Supplementary note: sequence changes in a computed 63-residue minibinder against an archaeal cytoplasmic protein

The target is a cytoplasmic protein from Archaea, and the chain shown may be only one domain of it. The site mixes two kinds of surface. Greasy and aromatic side chains (V23, L27, F43, Y70, F80, W120, F123) lie among acidic ones (D17, E41, D75, E76, D85, D118), with a few basic residues such as R30 and K126 nearby. A binder must cover the first group without leaving the second unpaired. The structures and outcomes described here are all model predictions; none has been measured. Each design below is compared with the working design, the best predicted binder up to that point. Residues are numbered along each chain.

Target sequence: MFEKIAEKFKKKSNFPDDADGNVLRGLVDRGVDLSRPCVVEFFITIPNESKGKELLKILEENNFKDCRLYHNVPDEHYDFEDSWDIIYTKKFVITYDEIVNIQNKLDELSKPFDSHIDGWGTFGPKQD
Starting binder sequence: VTDEDYDAFRKARHSRMTLAEFAKKYPSVEVAELLVQFASPDDKEPIVYVKVEVDGKTRFVRE

The two are predicted to dock like this:
């Protein structure tokens, strides 16, 4: 009984069972060393270039350095429609709390511009 | 991870194409050992993208 309970807790990482926690758990399970800084990209979906330019200014005023506006155009291998993103890039030692805090702040700032946070990803620690 | 890898991933997240579907359409595809884990607000499970080479171009597709 106690060994089954202990095994259950050992299988469950020390991350919450949500989108952010599950990515962090997956990184650890694949052997990624989260004590090292990782380059993380946070994605904001925006409706058009004009709203993106307005939001960029707001993000910079709120100390989000390294935000860039992208026009996503499909090519021969992809089946999506044209879209616009802002990508906020940060290199840091990832923690669950910081990931959540960054997303919440970005989403809060985005709403007046009909924009919203649309996830984050990382390749893990920078090699070399 | 190169600038080309970042550019390819940024574009790929707008596609729902899986490796299985991609390999069926492009049999010459070569799978590389580079993954990116993505947290979508719409799903609790991570989306895992894998790097592939096709027609001399770097792409990412869903695992």
């Amino acid at each position: 009984m106690f060994e089954k309970i202990a095994e259950k807790f050992k299988k469950k990482s020390n991350f919450p069972d949500d989108a952010d926690g599950n990515v962090l758990r997956g990184l650890v399970d694949r052997g990624v060393d989260l004590s090292r800084p990782c380059v993380v990209e946070f994605f904001i979906t925006i409706p058009n270039e004009s709203k993106g330019k307005e939001l960029l200014k707001i993000l910079e005023e709120n100390n989000f350095k390294d935000c860039r506006l992208y026009h996503n155009v499909p090519d021969e291998h992809y089946d999506f429609e044209d879209s616009w993103d802002i990508i906020y890039t940060k290199k840091f030692v990832i923690t669950y709390d910081e990931i959540v805090n960054i997303q919440n702040k970005l989403d809060e700032l985005s709403k007046p511009f009909d924009s919203h946070i649309d996830g984050w990803g990382t390749f893990g620690p920078k090699q070399d | 991870v190169t600038d080309e890898d970042y550019d390819a991933f940024r574009k790929a997240r707008h596609s729902r194409m899986t490796l299985a579907e991609f390999a069926k359409k492009y049999p010459s595809v070569e799978v590389a050992e580079l993954l990116v884990q993505f947290a979508s607000p719409d799903d609790k499970e991570p989306i895992v993208y894998v790097k592939v080479e096709v027609d001399g171009k770097t792409r990412f597709v869903r695992e």

Introducing F to R at position 38, in the binder's first strand, is predicted to raise binding to the target, and the result becomes the working design. F38 packs against the target's F43, G119 and W120. R38 keeps F43, gives up the other two and forms a salt bridge with the target's D118, while the binder's R13 loses its own bridge to D118. A likely reason is that a positive charge suits this acidic spot better than a greasy ring.

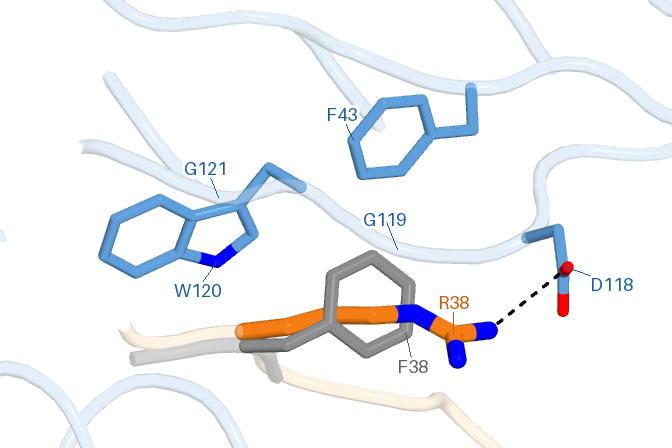
Close-up of F to R at position 38, with the old side chain in gray, the new one in orange and target residues including F43, D118 and W120 in blue. Here and below, any dashes link polar atoms that lie close in one sampled model; the text follows the consensus of the predictions, so the two can differ.

The next design carries A to L at position 12 (helix 1), L to V at position 34 and R to H at position 38 (both strand 1), and V to N at position 54 (strand 2). Its annotation reads: probably a much worse binder. The working design stays. H38 trades the bridge to the target's D118 for packing on A19, V23, G119 and W120 and hydrogen bonds to D20 and W120. L12 still meets the target's Y78, V34 keeps only marginal contact with F123, and N54 loses H77. The shorter valine may cover F123 less well, but the four changes cannot be separated.

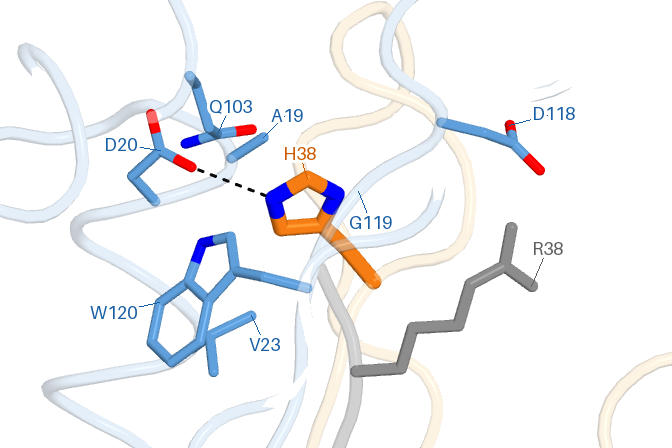
Close-up of R to H at position 38, with the target's A19, D20, V23, D118 and W120.

A single mutation follows, K to R at position 11 in helix 1. Predicted affinity: no departure from the working design, which is kept. K11 forms a salt bridge with the target's D75, a side-chain hydrogen bond to the backbone of V73 and packing on F80. R11 retains only the bridge. Since both side chains are positively charged, the pairing with D75 may be what matters most here.

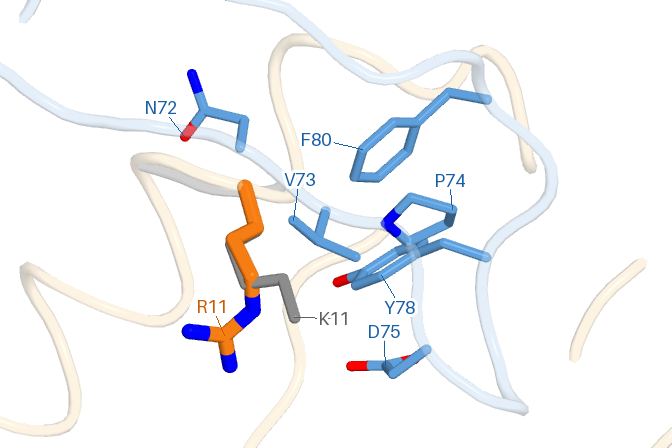
Close-up of K to R at position 11, with the target's V73, D75, Y78 and F80.

R to N at position 10 (helix 1), K to L at position 44 and P to A at position 46 (both in a loop), and E to D at position 63 (the C-terminal loop) together weaken predicted binding greatly, and the working design is unchanged. N10 loses packing on the target's Y70, keeps I87 and gains a hydrogen bond to N72. L44 keeps its backbone hydrogen bond to N22 but loses the salt bridge with D17. A46 touches V23 but no longer N22, and D63 loses its bridge to R30. Aspartate is shorter than glutamate, which may explain that last loss; the share of each mutation is unknown.

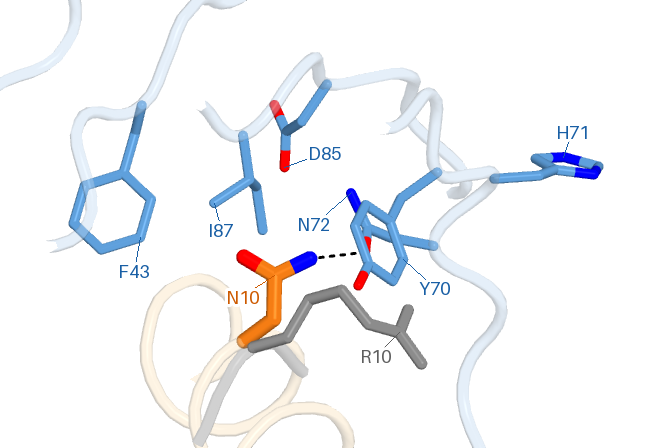
Close-up of R to N at position 10, with the target's Y70, N72, D85 and I87.

With R to I at position 10 and H to K at position 14 (both helix 1) and R to F at position 59 (strand 3), binding is predicted to come out far weaker than for the working design, which remains. I10 keeps the target's I87 but loses Y70. K14 still packs on N72 and F80, and replaces hydrogen bonds to N72 and D85 with a salt bridge to D85. F59 keeps H77 and Y78 but gives up its bridge to D75. Elsewhere, the binder's Y6 and F9 lose packing on F123 and F43. Isoleucine removes a positive charge from an acidic region, a possible cost, though the group hides its size.

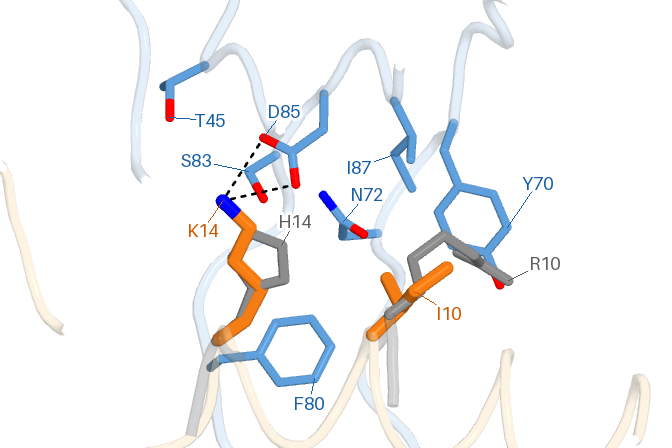
Close-up of R to I at position 10 and H to K at position 14, with the target's Y70, N72, F80, D85 and I87.

Introducing V to S at position 36 in strand 1, on its own, is predicted to lower binding to the target, so the working design stands. V36 packs on the target's T122 and F123. S36 keeps F123 and adds a side-chain hydrogen bond to the backbone of T122, and the binder's K11 loses its bridge to D75. A polar serine probably suits the greasy ring of F123 less well than valine does.

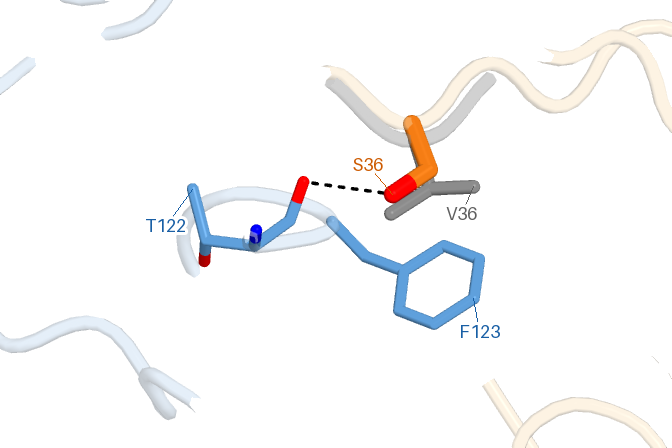
Close-up of V to S at position 36, with the target's T122 and F123.

Next come V to T at position 1 (the N-terminal loop), L to Q at position 34 (strand 1) and R to E at position 59 (strand 3). The annotation is: probably a worse binder. Nothing is carried forward. T1 and Q34 both still pack on the target's F123. E59 retains H77 and Y78, but where R59 pairs with D75, glutamate places a like charge beside it. That repulsion is a plausible cost, although the other two mutations may contribute.

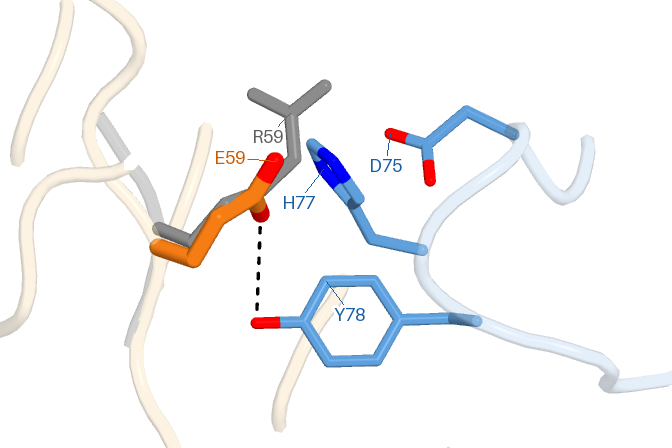
Close-up of R to E at position 59, with the target's D75, H77 and Y78.

Another design combines V to P at position 1, F to W at position 22 (helix 2), P to A at position 46 and R to L at position 59. Predicted affinity: about level with the working design, which is retained. P1 still packs on the target's F123 and W22 on H77, while A46 keeps V23 and loses N22. L59 gives up the bridge to D75 but holds its packing on H77 and Y78. Leucine's greasy surface may partly make up for the missing charge.

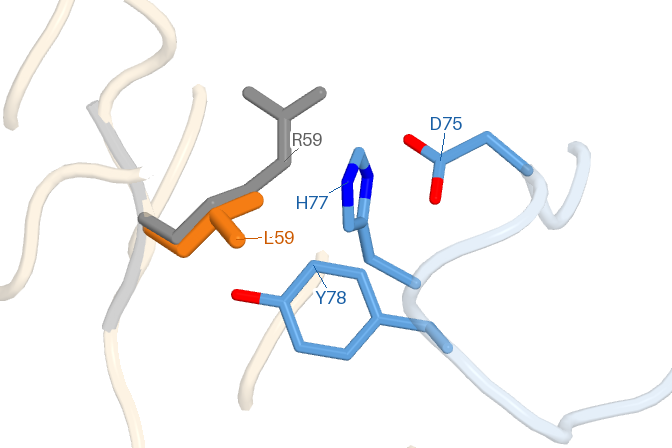
Close-up of R to L at position 59, with the target's D75, H77 and Y78.

A to M at position 12 (helix 1), Q to V at position 37 (strand 1), F to I at position 60 (strand 3) and E to N at position 63 together weaken predicted binding by a large margin; the working design is kept. M12 still packs on the target's Y78. V37 adds V23 to its contact with L27 but loses the backbone pairing with T122. I60 keeps F123 and loses its backbone hydrogen bond to Y78, and N63 no longer reaches R30. Asparagine has no charge to pair with that arginine, one possible factor among several.

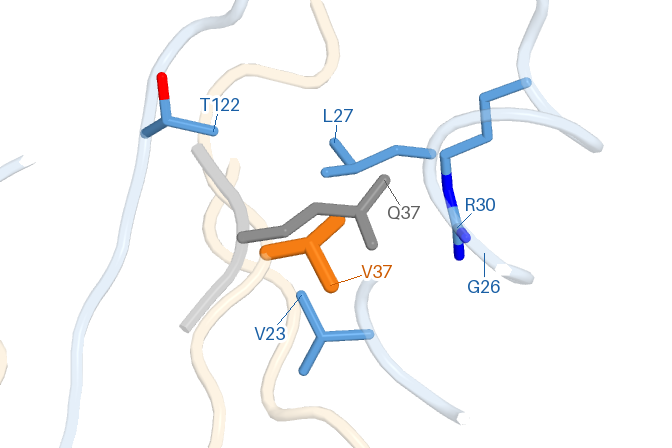
Close-up of Q to V at position 37, with the target's V23, G26, L27, R30 and T122.

With Y to R at position 6 (helix 1) and V to A at position 36 and Q to L at position 37 (both strand 1), binding is predicted to come out stronger than for the working design, and all three mutations are carried forward. R6 keeps the target's V39 but leaves E41 and F123. A36 keeps F123 and leaves T122. L37 packs on V23, G26, L27 and R30, where Q37 reaches only L27, and preserves the backbone pairing with T122. Greasy leucine plausibly suits V23 and L27, but no single mutation can claim the gain.

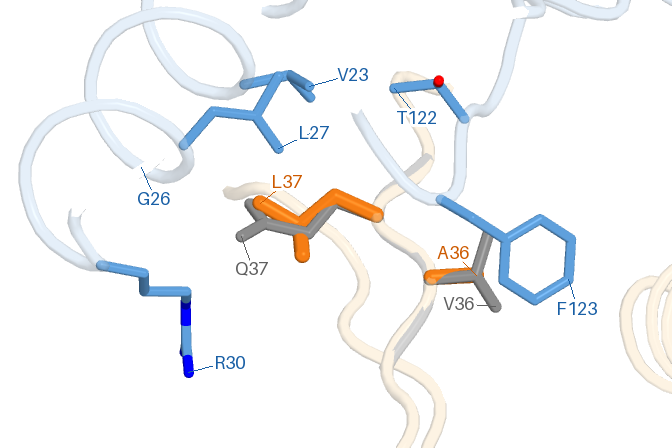
Close-up of V to A at position 36 and Q to L at position 37, with the target's V23, L27, R30, T122 and F123.

Introducing K to R at position 11, H to K at position 14, and R to V at position 59 and F to M at position 60 is predicted to leave binding to the target essentially intact, and the working design does not change. R11 keeps D75 and the backbone of V73 and adds packing on the target's F80. K14 gains a salt bridge with D85 and drops a hydrogen bond to N72. V59 loses the bridge to D75 but keeps H77 and Y78, and M60 preserves the contacts of F60. The charge pair gained at position 14 may balance the one lost at position 59.

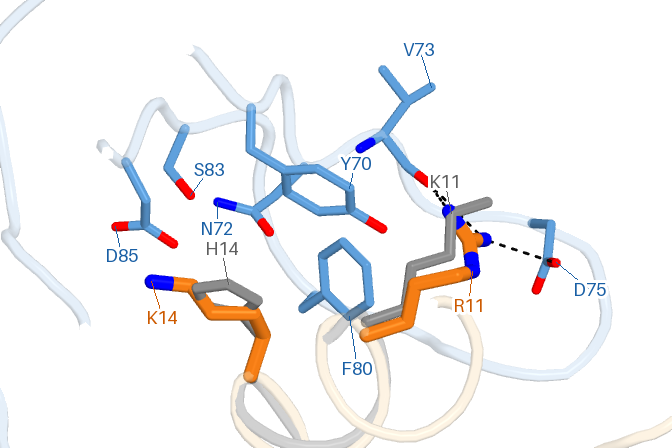
Close-up of K to R at position 11 and H to K at position 14, with the target's N72, V73, D75, F80 and D85.

R to H at position 6, F to I at position 60 and E to V at position 63 form the next design, annotated as probably a much worse binder; the working design holds. H6 exchanges the target's V39 for F123. I60 retains both F123 and its backbone hydrogen bond to Y78. V63 loses the bridge to R30, and the binder's R10 loses its bridge to E41. Uncharged valine cannot pair with R30, which may account for part of the drop.

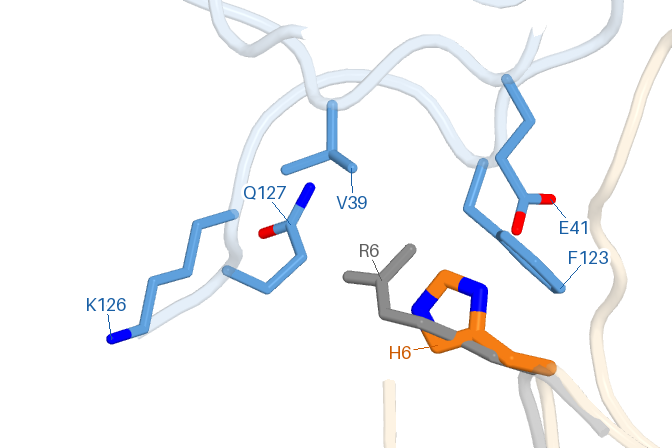
Close-up of R to H at position 6, with the target's V39, E41, F123 and K126.

The design after that has A to V at position 36, L to F at position 37, R to Y at position 59 and E to A at position 63. Predicted affinity: a decline from the working design, which stays in place. V36 regains the target's T122. F37 keeps L27, R30 and the backbone pairing with T122 but leaves V23 and G26. Y59 holds H77 and Y78 without the bridge to D75, and A63 loses R30. Losing two charge pairs together may outweigh the contact gained at position 36.

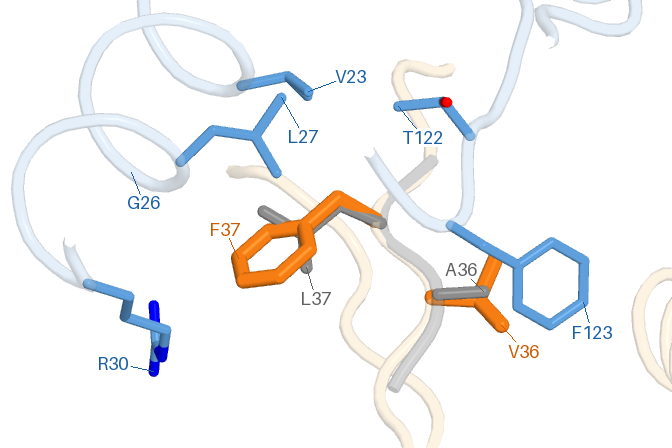
Close-up of A to V at position 36 and L to F at position 37, with the target's V23, G26, L27, R30 and T122.

L to F at position 35 (strand 1), K to S at position 44 (loop) and K to F at position 57 (strand 3) leave predicted binding about unchanged, and the working design is retained. F35 packs on the target's R30 and V32, where L35 makes little contact. S44 loses the bridge to D17 but keeps its backbone hydrogen bond to N22. F57 swaps a bridge to E76 for packing on H77. The new aromatic contacts may offset the two lost charge pairs.

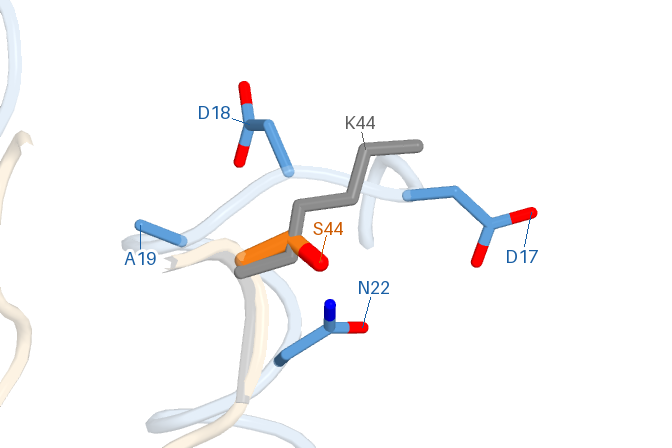
Close-up of K to S at position 44, with the target's D17, D18, A19 and N22.

With H to K at position 14, L to V at position 35, R to F at position 59 and F to M at position 60, binding is predicted to come out stronger than for the working design, and this version replaces it. K14 keeps the target's N72 and F80 and gains a salt bridge with D85. V35 makes as little contact as L35. F59 retains H77 and Y78 without the bridge to D75, and M60 keeps F123 and the backbone hydrogen bond to Y78. Lysine's charge beside D85 is a reasonable partial explanation, but the gain belongs to the group.

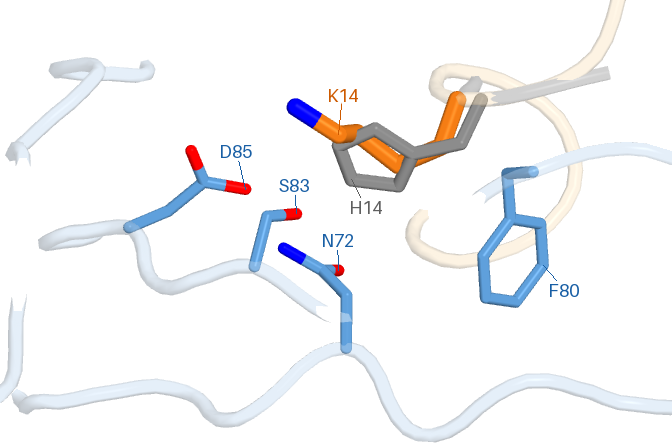
Close-up of H to K at position 14, with the target's N72, F80, S83 and D85.

Introducing S to L at position 15 (the loop after helix 1), L to Y at position 37 and P to A at position 46 is predicted to lower binding to the target, so the working design is kept. L15 loses packing on the target's Y78 and a hydrogen bond to D79. Y37 gains a hydrogen bond to R30 and keeps L27 and the pairing with T122, but leaves V23 and G26. A46 loses N22. Leucine's side chain cannot hydrogen-bond to D79, which may be part of the cost.

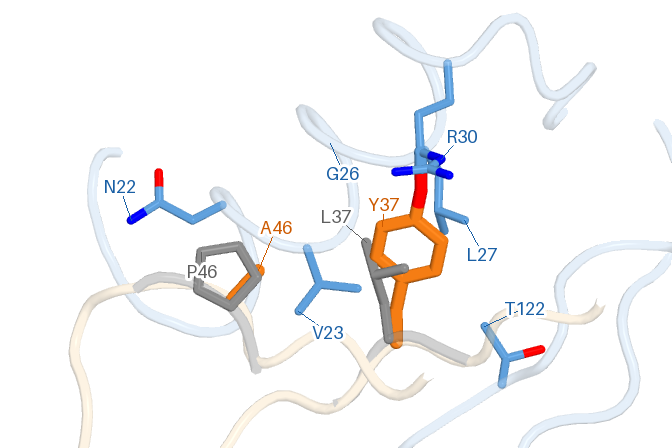
Close-up of L to Y at position 37 and P to A at position 46, with the target's N22, V23, G26, L27 and R30.

Another design changes R to F at position 10, R to N at position 13 and K to Y at position 14, all in helix 1, and L to F at position 37. It is annotated as probably a much worse binder and is not adopted. F10 packs widely, on the target's E41, F43, R68, Y70 and I87, but loses the bridge to E41. N13 keeps F43 and loses bridges to D85 and D118. Y14 has a hydrogen bond to D85 in place of a salt bridge, while F37 keeps all of L37's contacts. Removing three positive charges from a helix that faces acidic residues is the likeliest cause.

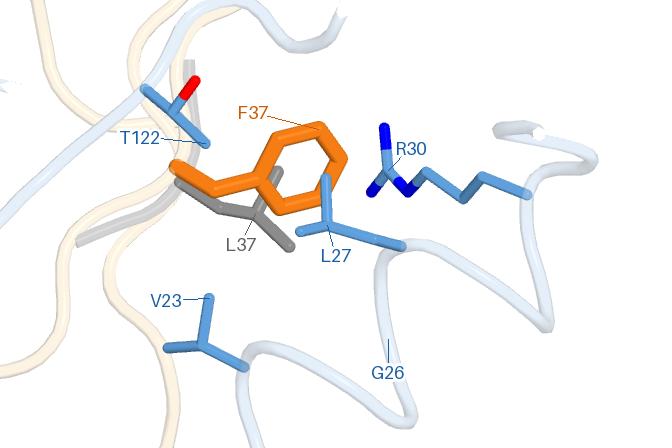
Close-up of L to F at position 37, with the target's V23, G26, L27, R30 and T122.

The best design overall is the one that adds K14, V35, F59 and M60 to the earlier R38, R6, A36 and L37. It is predicted to bind far more strongly than the starting design.

Final binder sequence: VTDEDRDAFRKARKSRMTLAEFAKKYPSVEVAELVALRASPDDKEPIVYVKVEVDGKTFMVRE

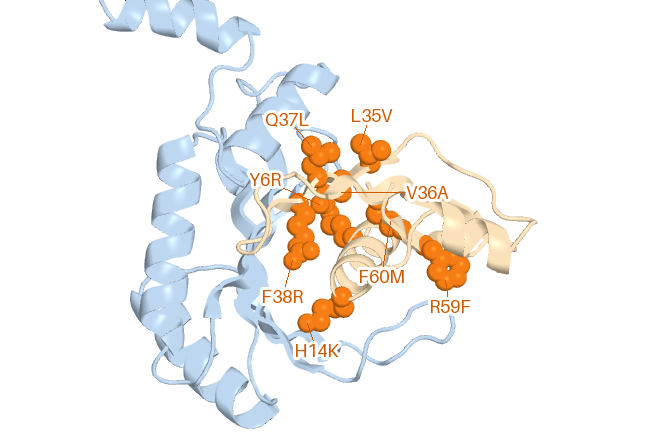
The whole final complex, with the target in pale blue, the binder in pale orange and the side chains that differ from the start as orange spheres.

For this target, the predictions favor a binder whose first helix is positively charged where it faces acid. R10, K11, R13 and K14 pair with the target's E41, D75, D85 and D118. Every replacement of R10 (N, I or F) sits in a much weaker design, though never alone, whereas K11 tolerates arginine. In the first strand, R38 meets D118. Position 37 favors leucine against V23 and L27; phenylalanine and tyrosine there appear only in weaker designs, always with other changes. Position 36 favors a small apolar side chain near F123, and serine alone costs binding. Position 59 can lose its charge and rest on H77 and Y78 with a greasy side chain, but an acid beside D75 is best avoided. At position 60, methionine appears in level or better designs and isoleucine only in much weaker ones. E63 is worth keeping opposite R30, since each design that loses that bridge is predicted to be weaker, again always in company. The bridge from K44 to D17 looks less essential, as a design without it holds level.